# Nanobody mutants against glycine cleavage system H protein

The target is glycine cleavage system H protein from Meloidogyne.

Target sequence: MFRSIRALNATICPTLNSNWTLQRIAQNERNCFRQFSFTSKVEDRYYTKKHEWIELEKHVKGEIGTVGITDFAQQSLGDVVYVELPEVGTKLAKDDTAGAIESVKAASDLYSPMTGEVVELNAEVQDKPQLVNKSCFEKGWLYKLKIVDPSELSQLMDEKTYEEYEASESNS

Starting nanobody, numbered sequentially along the chain: EVQLVESGGGLVQPGRSLTLSCAASGFTVSIYFMGWYRQAPGKQRELVAAIASGRAGYADSVKGRFTISRDNAKNSIYLQMNSLRPEDTALYYCAAREKFGKGYYWGQGTQVTVSS

Here is the predicted structure of the unmutated complex.
């Protein structure tokens, strides 16, 4: 599976060989050097039919992935009031119940996207559950999972497949 | 058989306070989540405060004014409602859910009316 690269392939700043000091000053901000690390961190996001995601970079045993819920899920729930997360050290099998989200109008259980051990939970989301609504892919992440079996990724959906699934479920 | 019984509702003037109580009985497994919901005429029931695992959560509309608490000795939860407003007028329900269970147990509700 080809991973999408989210880090921008931003403009490379090649001033090292420039003989034109004036040109270099005129573009000074230029700019580019201070902006770019040429390393890009590529994380893939994989999805479940329960509208949860896991982000991974290397796809290897022992890697720590970040887990959350999708924008479709947070919109369907409405304003989140309370989030129950698994304790650090909890061992989860794929699809085990990991916790729950309670909103003003609805509730949903959380299910582990992969087999692994919980190594971190997002205390900020426990204090400010609305982060799940406001920033479900960023500040609203839920817990981190140290994965045991990377082959389970073949059972998850990539972003394109999930978008098709989401559209078909909405039309039911 | 699970029973939830609310009390403490009444008529109060804006700006005043009330404390709602909910006595729980008959649970055979650990009750994990408990909450206060309210339903105004013509509106959907909404969760306003929840308590589980020693933590409380609140809807934005009541945050800073309402406080949920639990008294394990009396097997009860409470809702302290301060700075009441006319829009807080509703039937208030206590609800409980078994850990990761699929349904809720509900009380019959206690009416809170805030008006001059």
């Amino acid at each position: 599976m080809f991973r999408s690269i989210r880090a921008l392939n931003a403009t490379i700043c090649p001033t090292l060989n420039s003989n034109w000091t004036l040109q270099r000053i005129a573009q000074n901000e230029r700019n580019c050097f201070r902006q770019f690390s040429f390393t890009s961190k590529v994380e893939d996001r994989y999805y479940t039919k329960k509208h949860e995601w896991i982000e991974l970079e290397k796809h290897v045993k022992g890697e720590i992935g970040t887990v959350g819920i999708t924008d479709f899920a947070q919109q369907s729930l409405g304003d989140v009031v309370y989030v129950e997360l698994p304790e650090v050290g909890t061992k989860l099998a794929k699809d085990d119940t990991a916790g729950a989200i309670e909103s003003v109008k609805a509730a949903s259980d959380l299910y582990s996207p992969m087999t692994g051990e919980v190594v971190e939970l997002n205390a900020e989301v426990q204090d400010k559950p609305q982060l799940v609504n406001k920033s479900c892919f960023e500040k609203g992440w839920l817990y981190k999972l140290k994965i045991v079996d990377p082959s389970e990724l073949s059972q998850l959906m990539d972003e394109k497949t999930y978008e098709e699934y989401e559209a078909s479920e909405s039309n039911s | 058989e699970v029973q939830l019984v609310e009390s403490g509702g009444g008529l109060v003037q804006p700006g005043r306070s009330l404390t709602l109580s909910c006595a729980a009985s008959g649970f055979t497994v650990s009750i994990y989540f408990m909450g206060w919901y309210r339903q105004a005429p013509g509106k959907q029931r909404e969760l306003v405060a929840a308590i589980a695992s020693g933590r409380a959560g609140y809807a934005d509309s009541v945050k800073g004014r309402f406080t949920i608490s639990r008294d394990n000795a009396k097997n009860s939860i409470y809702l302290q409602m301060n700075s009441l407003r006319p829009e807080d007028t509703a039937l208030y329900y206590c609800a409980a859910r078994e850990k990761f269970g699929k349904g809720y147990y509900w009380g019959q509700g206690t009416q809170v009316t805030v008006s001059s």

All structures and binding outcomes described here come from computation, and none has been measured.

## The CDR1 and CDR2 surface

The first mutant changes nanobody Ala50 to Ser and Tyr58 to Phe, both in CDR2. Ala50 rests against target Tyr82, while Tyr58 only grazes target Val81. Predicted binding is greatly reduced, and the starting design remains the running best. No reliable complex emerges, and this pair alone cannot show which mutation is responsible.

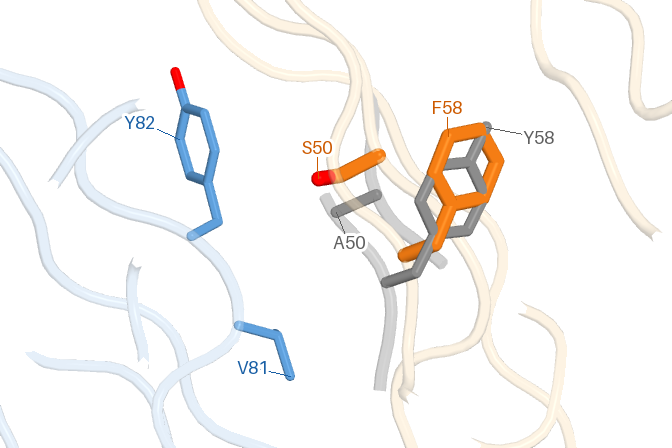
Ala50 to Ser and Tyr58 to Phe near target Val81 and Tyr82, with old side chains gray, new ones orange and target residues blue. Each close-up shows one of several predicted models, with close polar atoms joined by dashes; some don't hold up in repeat predictions, and the text doesn't count them.

Arg55 to Leu replaces a CDR2 residue that forms a salt bridge with target Glu84 and lies against target Gln126. Computed binding goes down sharply. The mutant has no well-defined binding mode, plausibly because leucine supplies neither the charge nor the hydrogen bonds that suit these polar partners.

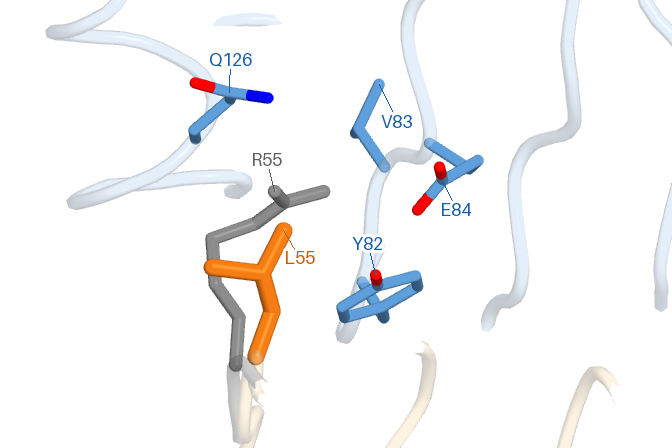
Arg55 to Leu, overlaid on the earlier pose, with target Tyr82, Glu84 and Gln126.

In CDR1, Tyr32 to His alters a ring that leans on target Glu84. Predicted binding is strongly reduced. The nanobody's placement becomes uncertain, perhaps because the smaller ring covers the glutamate less well.

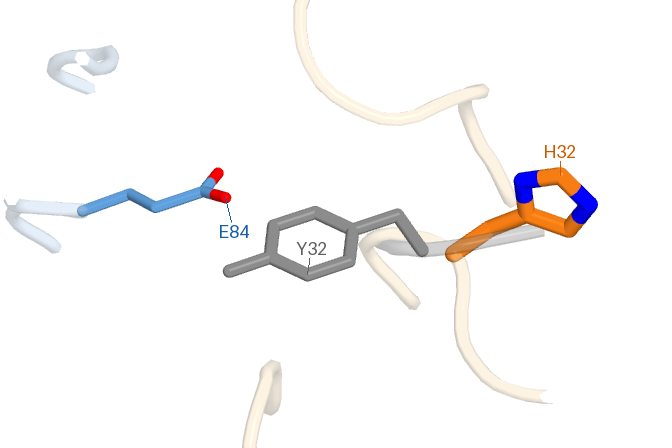
Tyr32 to His beside target Glu84.

Ala56 to Tyr enlarges a CDR2 residue that makes only glancing contact with target Tyr82. Computed binding goes down steeply, leaving no dependable pose. The loop may not accommodate a bulky ring, although the contacts do not establish this.

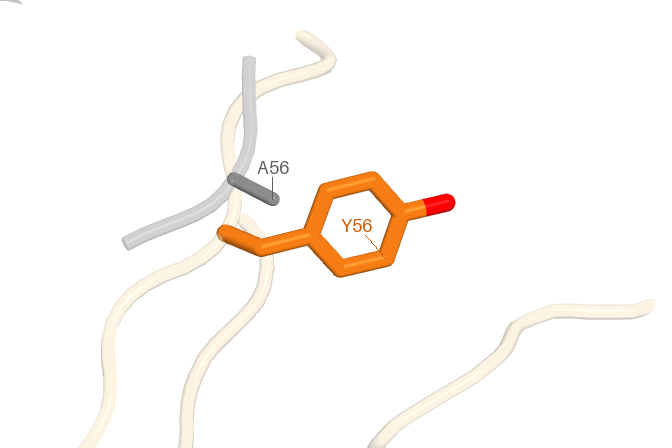
Ala56 to Tyr, with no target residue near enough to draw.

Arg55 to Trp puts an aromatic side chain at the position that engages target Glu84 and Gln126. Predicted binding is again greatly reduced, and no clear complex forms. Since leucine and tryptophan fare alike, hydrophobic bulk seems a poor substitute for arginine's flexible, charged side chain.

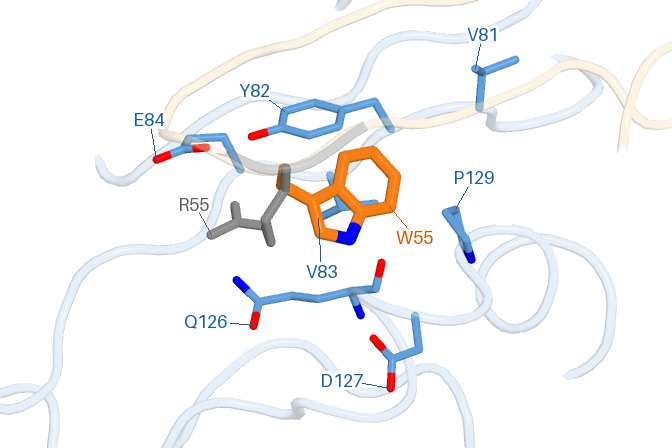
Arg55 to Trp, overlaid on the earlier pose, with target residues including Tyr82, Glu84 and Gln126.

Ser53 to Arg changes a CDR2 residue that hydrogen-bonds to target Glu84. Computed binding goes down by a wide margin, so the starting design is still the running best. Arg53 nevertheless forms salt bridges with target Glu84 and Glu87, nanobody Arg55 gains one with target Asp127, and nanobody Phe100 reaches target Ala98. These added contacts do not explain the loss.

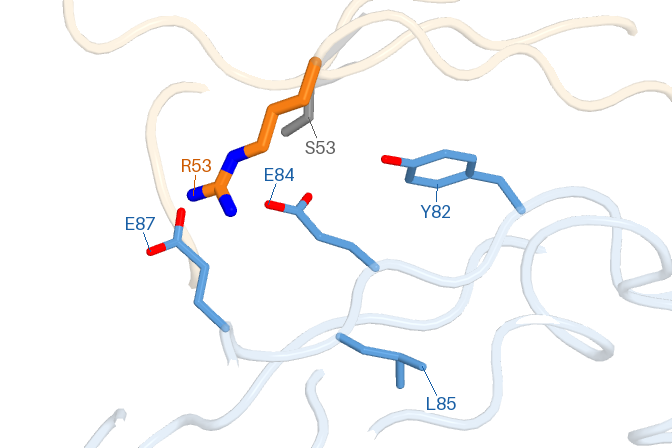
Ser53 to Arg among target Tyr82, Glu84, Leu85 and Glu87.

The next mutant combines Tyr32 to His with Tyr58 to Arg. The first tyrosine sits against target Glu84, and the second brushes target Val81. Predicted binding is heavily reduced, with no trustworthy pose. His32 alone has a similar effect, so little can be inferred about Arg58.

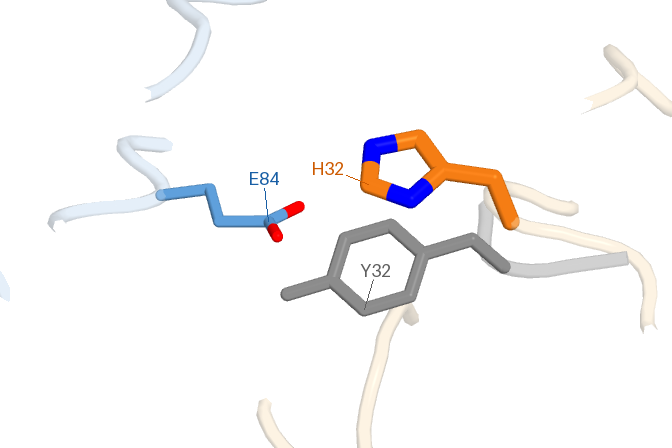
The Tyr32 to His mutation of the double mutant, with target Glu84.

## CDR3 and the flanks of CDR2

Ala59 to Leu in CDR2 is paired with Phe100 to Pro in CDR3. Ala59 lightly touches target Val81 and Val104, while Phe100 lies over target Thr97 and Gly99. Predicted binding is improved, and both mutations are carried forward in the new running best.

Leu59 now presses against target Val104, and Pro100 fits against target Glu84, Gly99 and Ala100. Nanobody Phe33 gains contact with target Tyr82, and nanobody Arg97 trades its salt bridge with target Asp109 for one with Glu84, which loses its contacts with nanobody Tyr32 and Ser53. Leucine probably covers the hydrophobic valine better, and proline may hold CDR3 close to the target strand, but neither mutation can be credited alone.

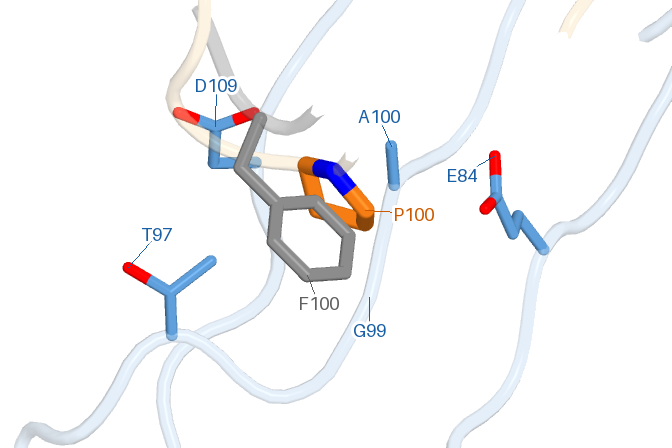
Phe100 to Pro with target Glu84, Thr97, Gly99, Ala100 and Asp109.

On this background, Ala50 to Trp accompanies Arg55 to Trp. Ala50 contacts target Tyr82, and Arg55 lies along target Gln126. Computed binding goes down severely, and the mutant cannot be placed reliably. Trp50 may crowd the tyrosine, but Trp55 is already damaging in the starting design and could account for the result.

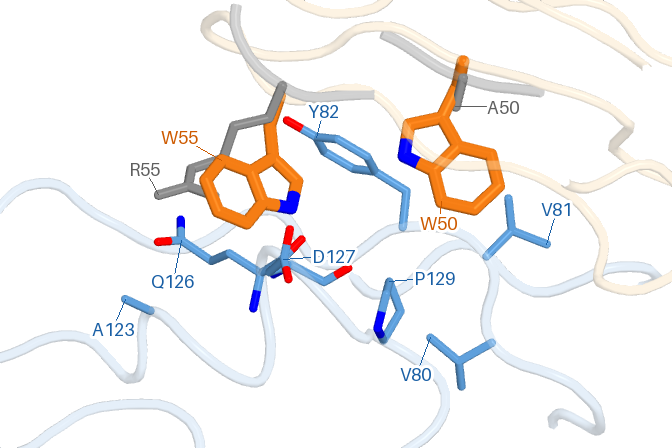
Ala50 to Trp and Arg55 to Trp, overlaid on the earlier pose, with target residues including Val81, Tyr82 and Gln126.

Pro100 to Glu replaces the ring that meets target Glu84, Gly99 and Ala100. Predicted binding is reduced. Glu100 touches and hydrogen-bonds to target Thr97 but sits near target Asp109, where like charges probably repel. Although nanobody Ser53 and Lys63 gain hydrogen bonds, the nanobody loses the contacts from its Phe33, Arg97 and Gly101 to target Tyr82, Glu84 and Asp109, respectively.

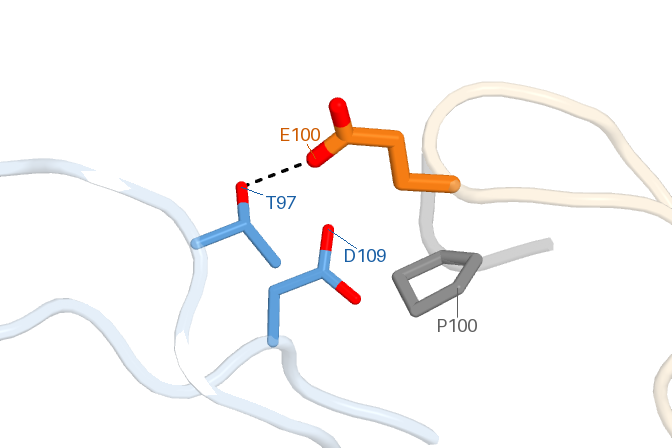
Pro100 to Glu near target Thr97 and Asp109, with the earlier nanobody overlaid on the new pose.

Pro100 to Ser exchanges the same ring, seated on target Glu84, Gly99 and Ala100, for a small polar side chain. Computed binding goes down, and proline is retained. Ser100 finds no lasting partner and the pose shifts, letting nanobody Tyr32 and Ser53 return to target Glu84 and nanobody Tyr58 pair its backbone with that of target Val81. The three contacts lost with glutamate disappear again, suggesting that proline's shape matters beyond its lack of charge.

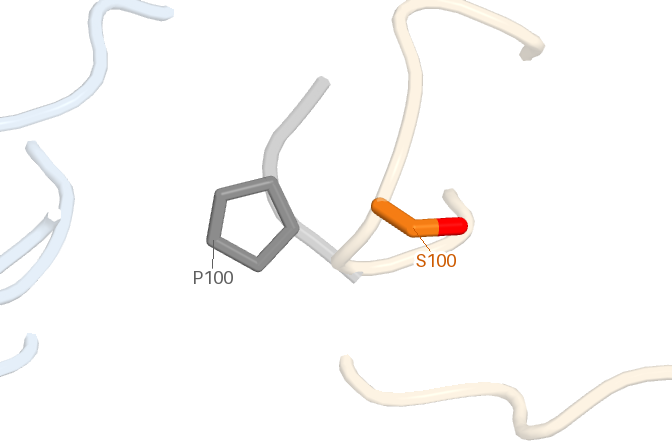
Pro100 to Ser, with the earlier nanobody overlaid on the new pose and no target residue near enough to draw.

## Along CDR2

Leu59 to Asp introduces a charge where the nanobody covers target Val104. Predicted binding is greatly reduced. No convincing complex remains, probably because a carboxylate is costly to strip of water and gains little from a valine neighbor.

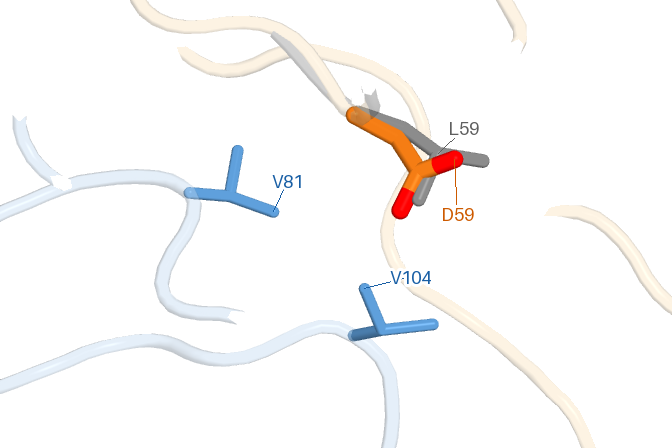
Leu59 to Asp, overlaid on the earlier pose, with target Val81 and Val104.

Ala52 to Lys lengthens a residue that touches target Tyr82 and hydrogen-bonds to it through the backbone. Computed binding goes up, and this mutant becomes the running best. Lys52 keeps both interactions and also extends along target Glu84, forming a salt bridge with it. The likely benefit is a complementary charge added without sacrificing existing contacts.

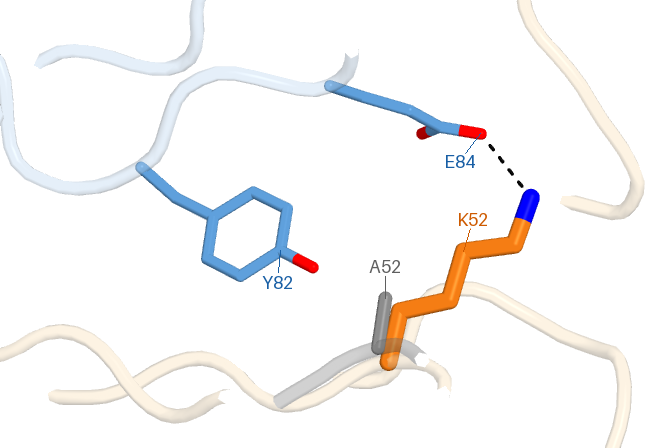
Ala52 to Lys with target Tyr82 and Glu84.

With Lys52 in place, Ala56 to Thr modifies a residue at the fringe of target Tyr82. Predicted binding is essentially unchanged, and the mutation is not kept. Thr56 makes the same marginal contact, which may explain the indifference, although nanobody Asp60 loses its hydrogen bond to target Gln130.

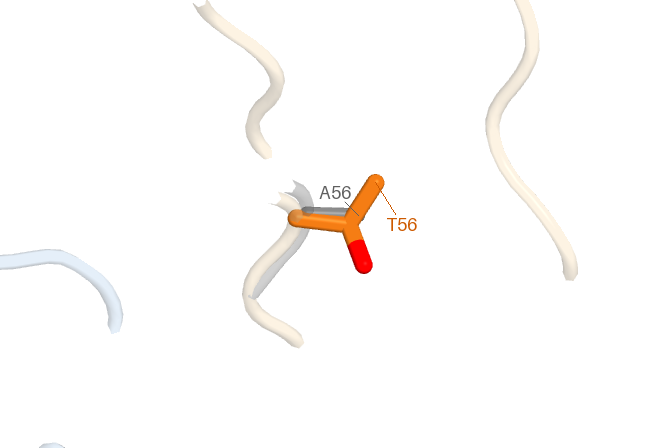
Ala56 to Thr, with the earlier nanobody overlaid on the new pose and no target residue near enough to draw.

Tyr58 to Phe removes the hydroxyl from a ring that skims target Val81 and Gln130. Computed binding stays about level, so the running best keeps tyrosine. Phe58 still grazes the valine, and the bond from nanobody Asp60 to target Gln130 is again lost. The hydroxyl appears dispensable, which points to Ser50 as the liability in the first mutant, though the backgrounds differ.

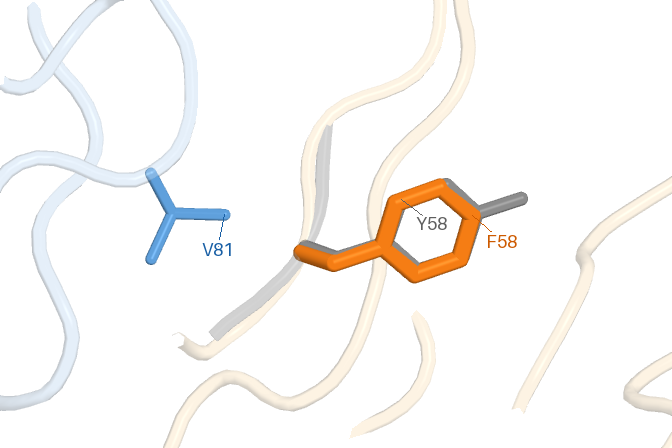
Tyr58 to Phe beside target Val81.

## The whole interface

The best design of the series carries Ala52 to Lys, Ala59 to Leu and Phe100 to Pro. Its predicted binding is greatly improved over the start, and its interface is modelled with confidence.

Its sequence is: EVQLVESGGGLVQPGRSLTLSCAASGFTVSIYFMGWYRQAPGKQRELVAAIKSGRAGYLDSVKGRFTISRDNAKNSIYLQMNSLRPEDTALYYCAAREKPGKGYYWGQGTQVTVSS

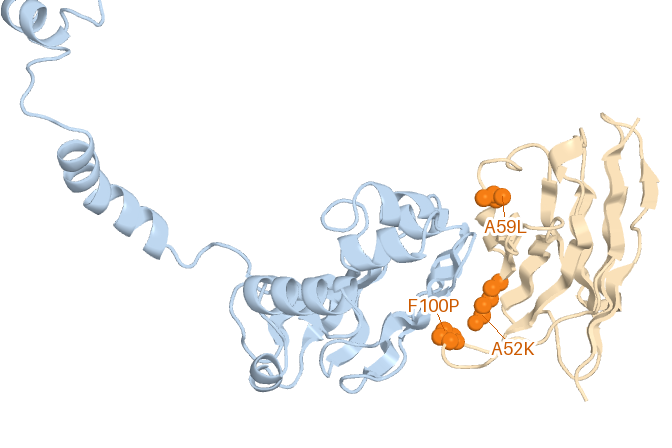
The whole final complex, with the target pale blue, the nanobody pale orange and the side chains that differ from the start as orange spheres.

The predictions favor a nanobody that meets the target's acidic strands with well-placed positive charge: Lys52 for target Glu84, and Arg97 for target Glu84 and Glu102. They also favor a long polar side chain at position 55, where arginine contacts target Tyr82 and Gln126, and a compact, rigid proline at 100. Hydrophobic Leu47 and Leu59 cover target Val104, with Leu47 adding a backbone hydrogen bond. Small Ala50 and aromatic Phe33 meet target Tyr82, while nanobody Tyr104 hydrogen-bonds to target Glu102.

Threonine at nanobody position 56 and phenylalanine at 58 are tolerated without benefit. The predictions disfavor acidic residues at 59 and 100, serine at 100, leucine or tryptophan at 55 and, less certainly, replacement of Ala50. In the starting background they also disfavor histidine at 32, tyrosine at 56 and arginine at 53, so extra salt bridges alone do not ensure better predicted binding.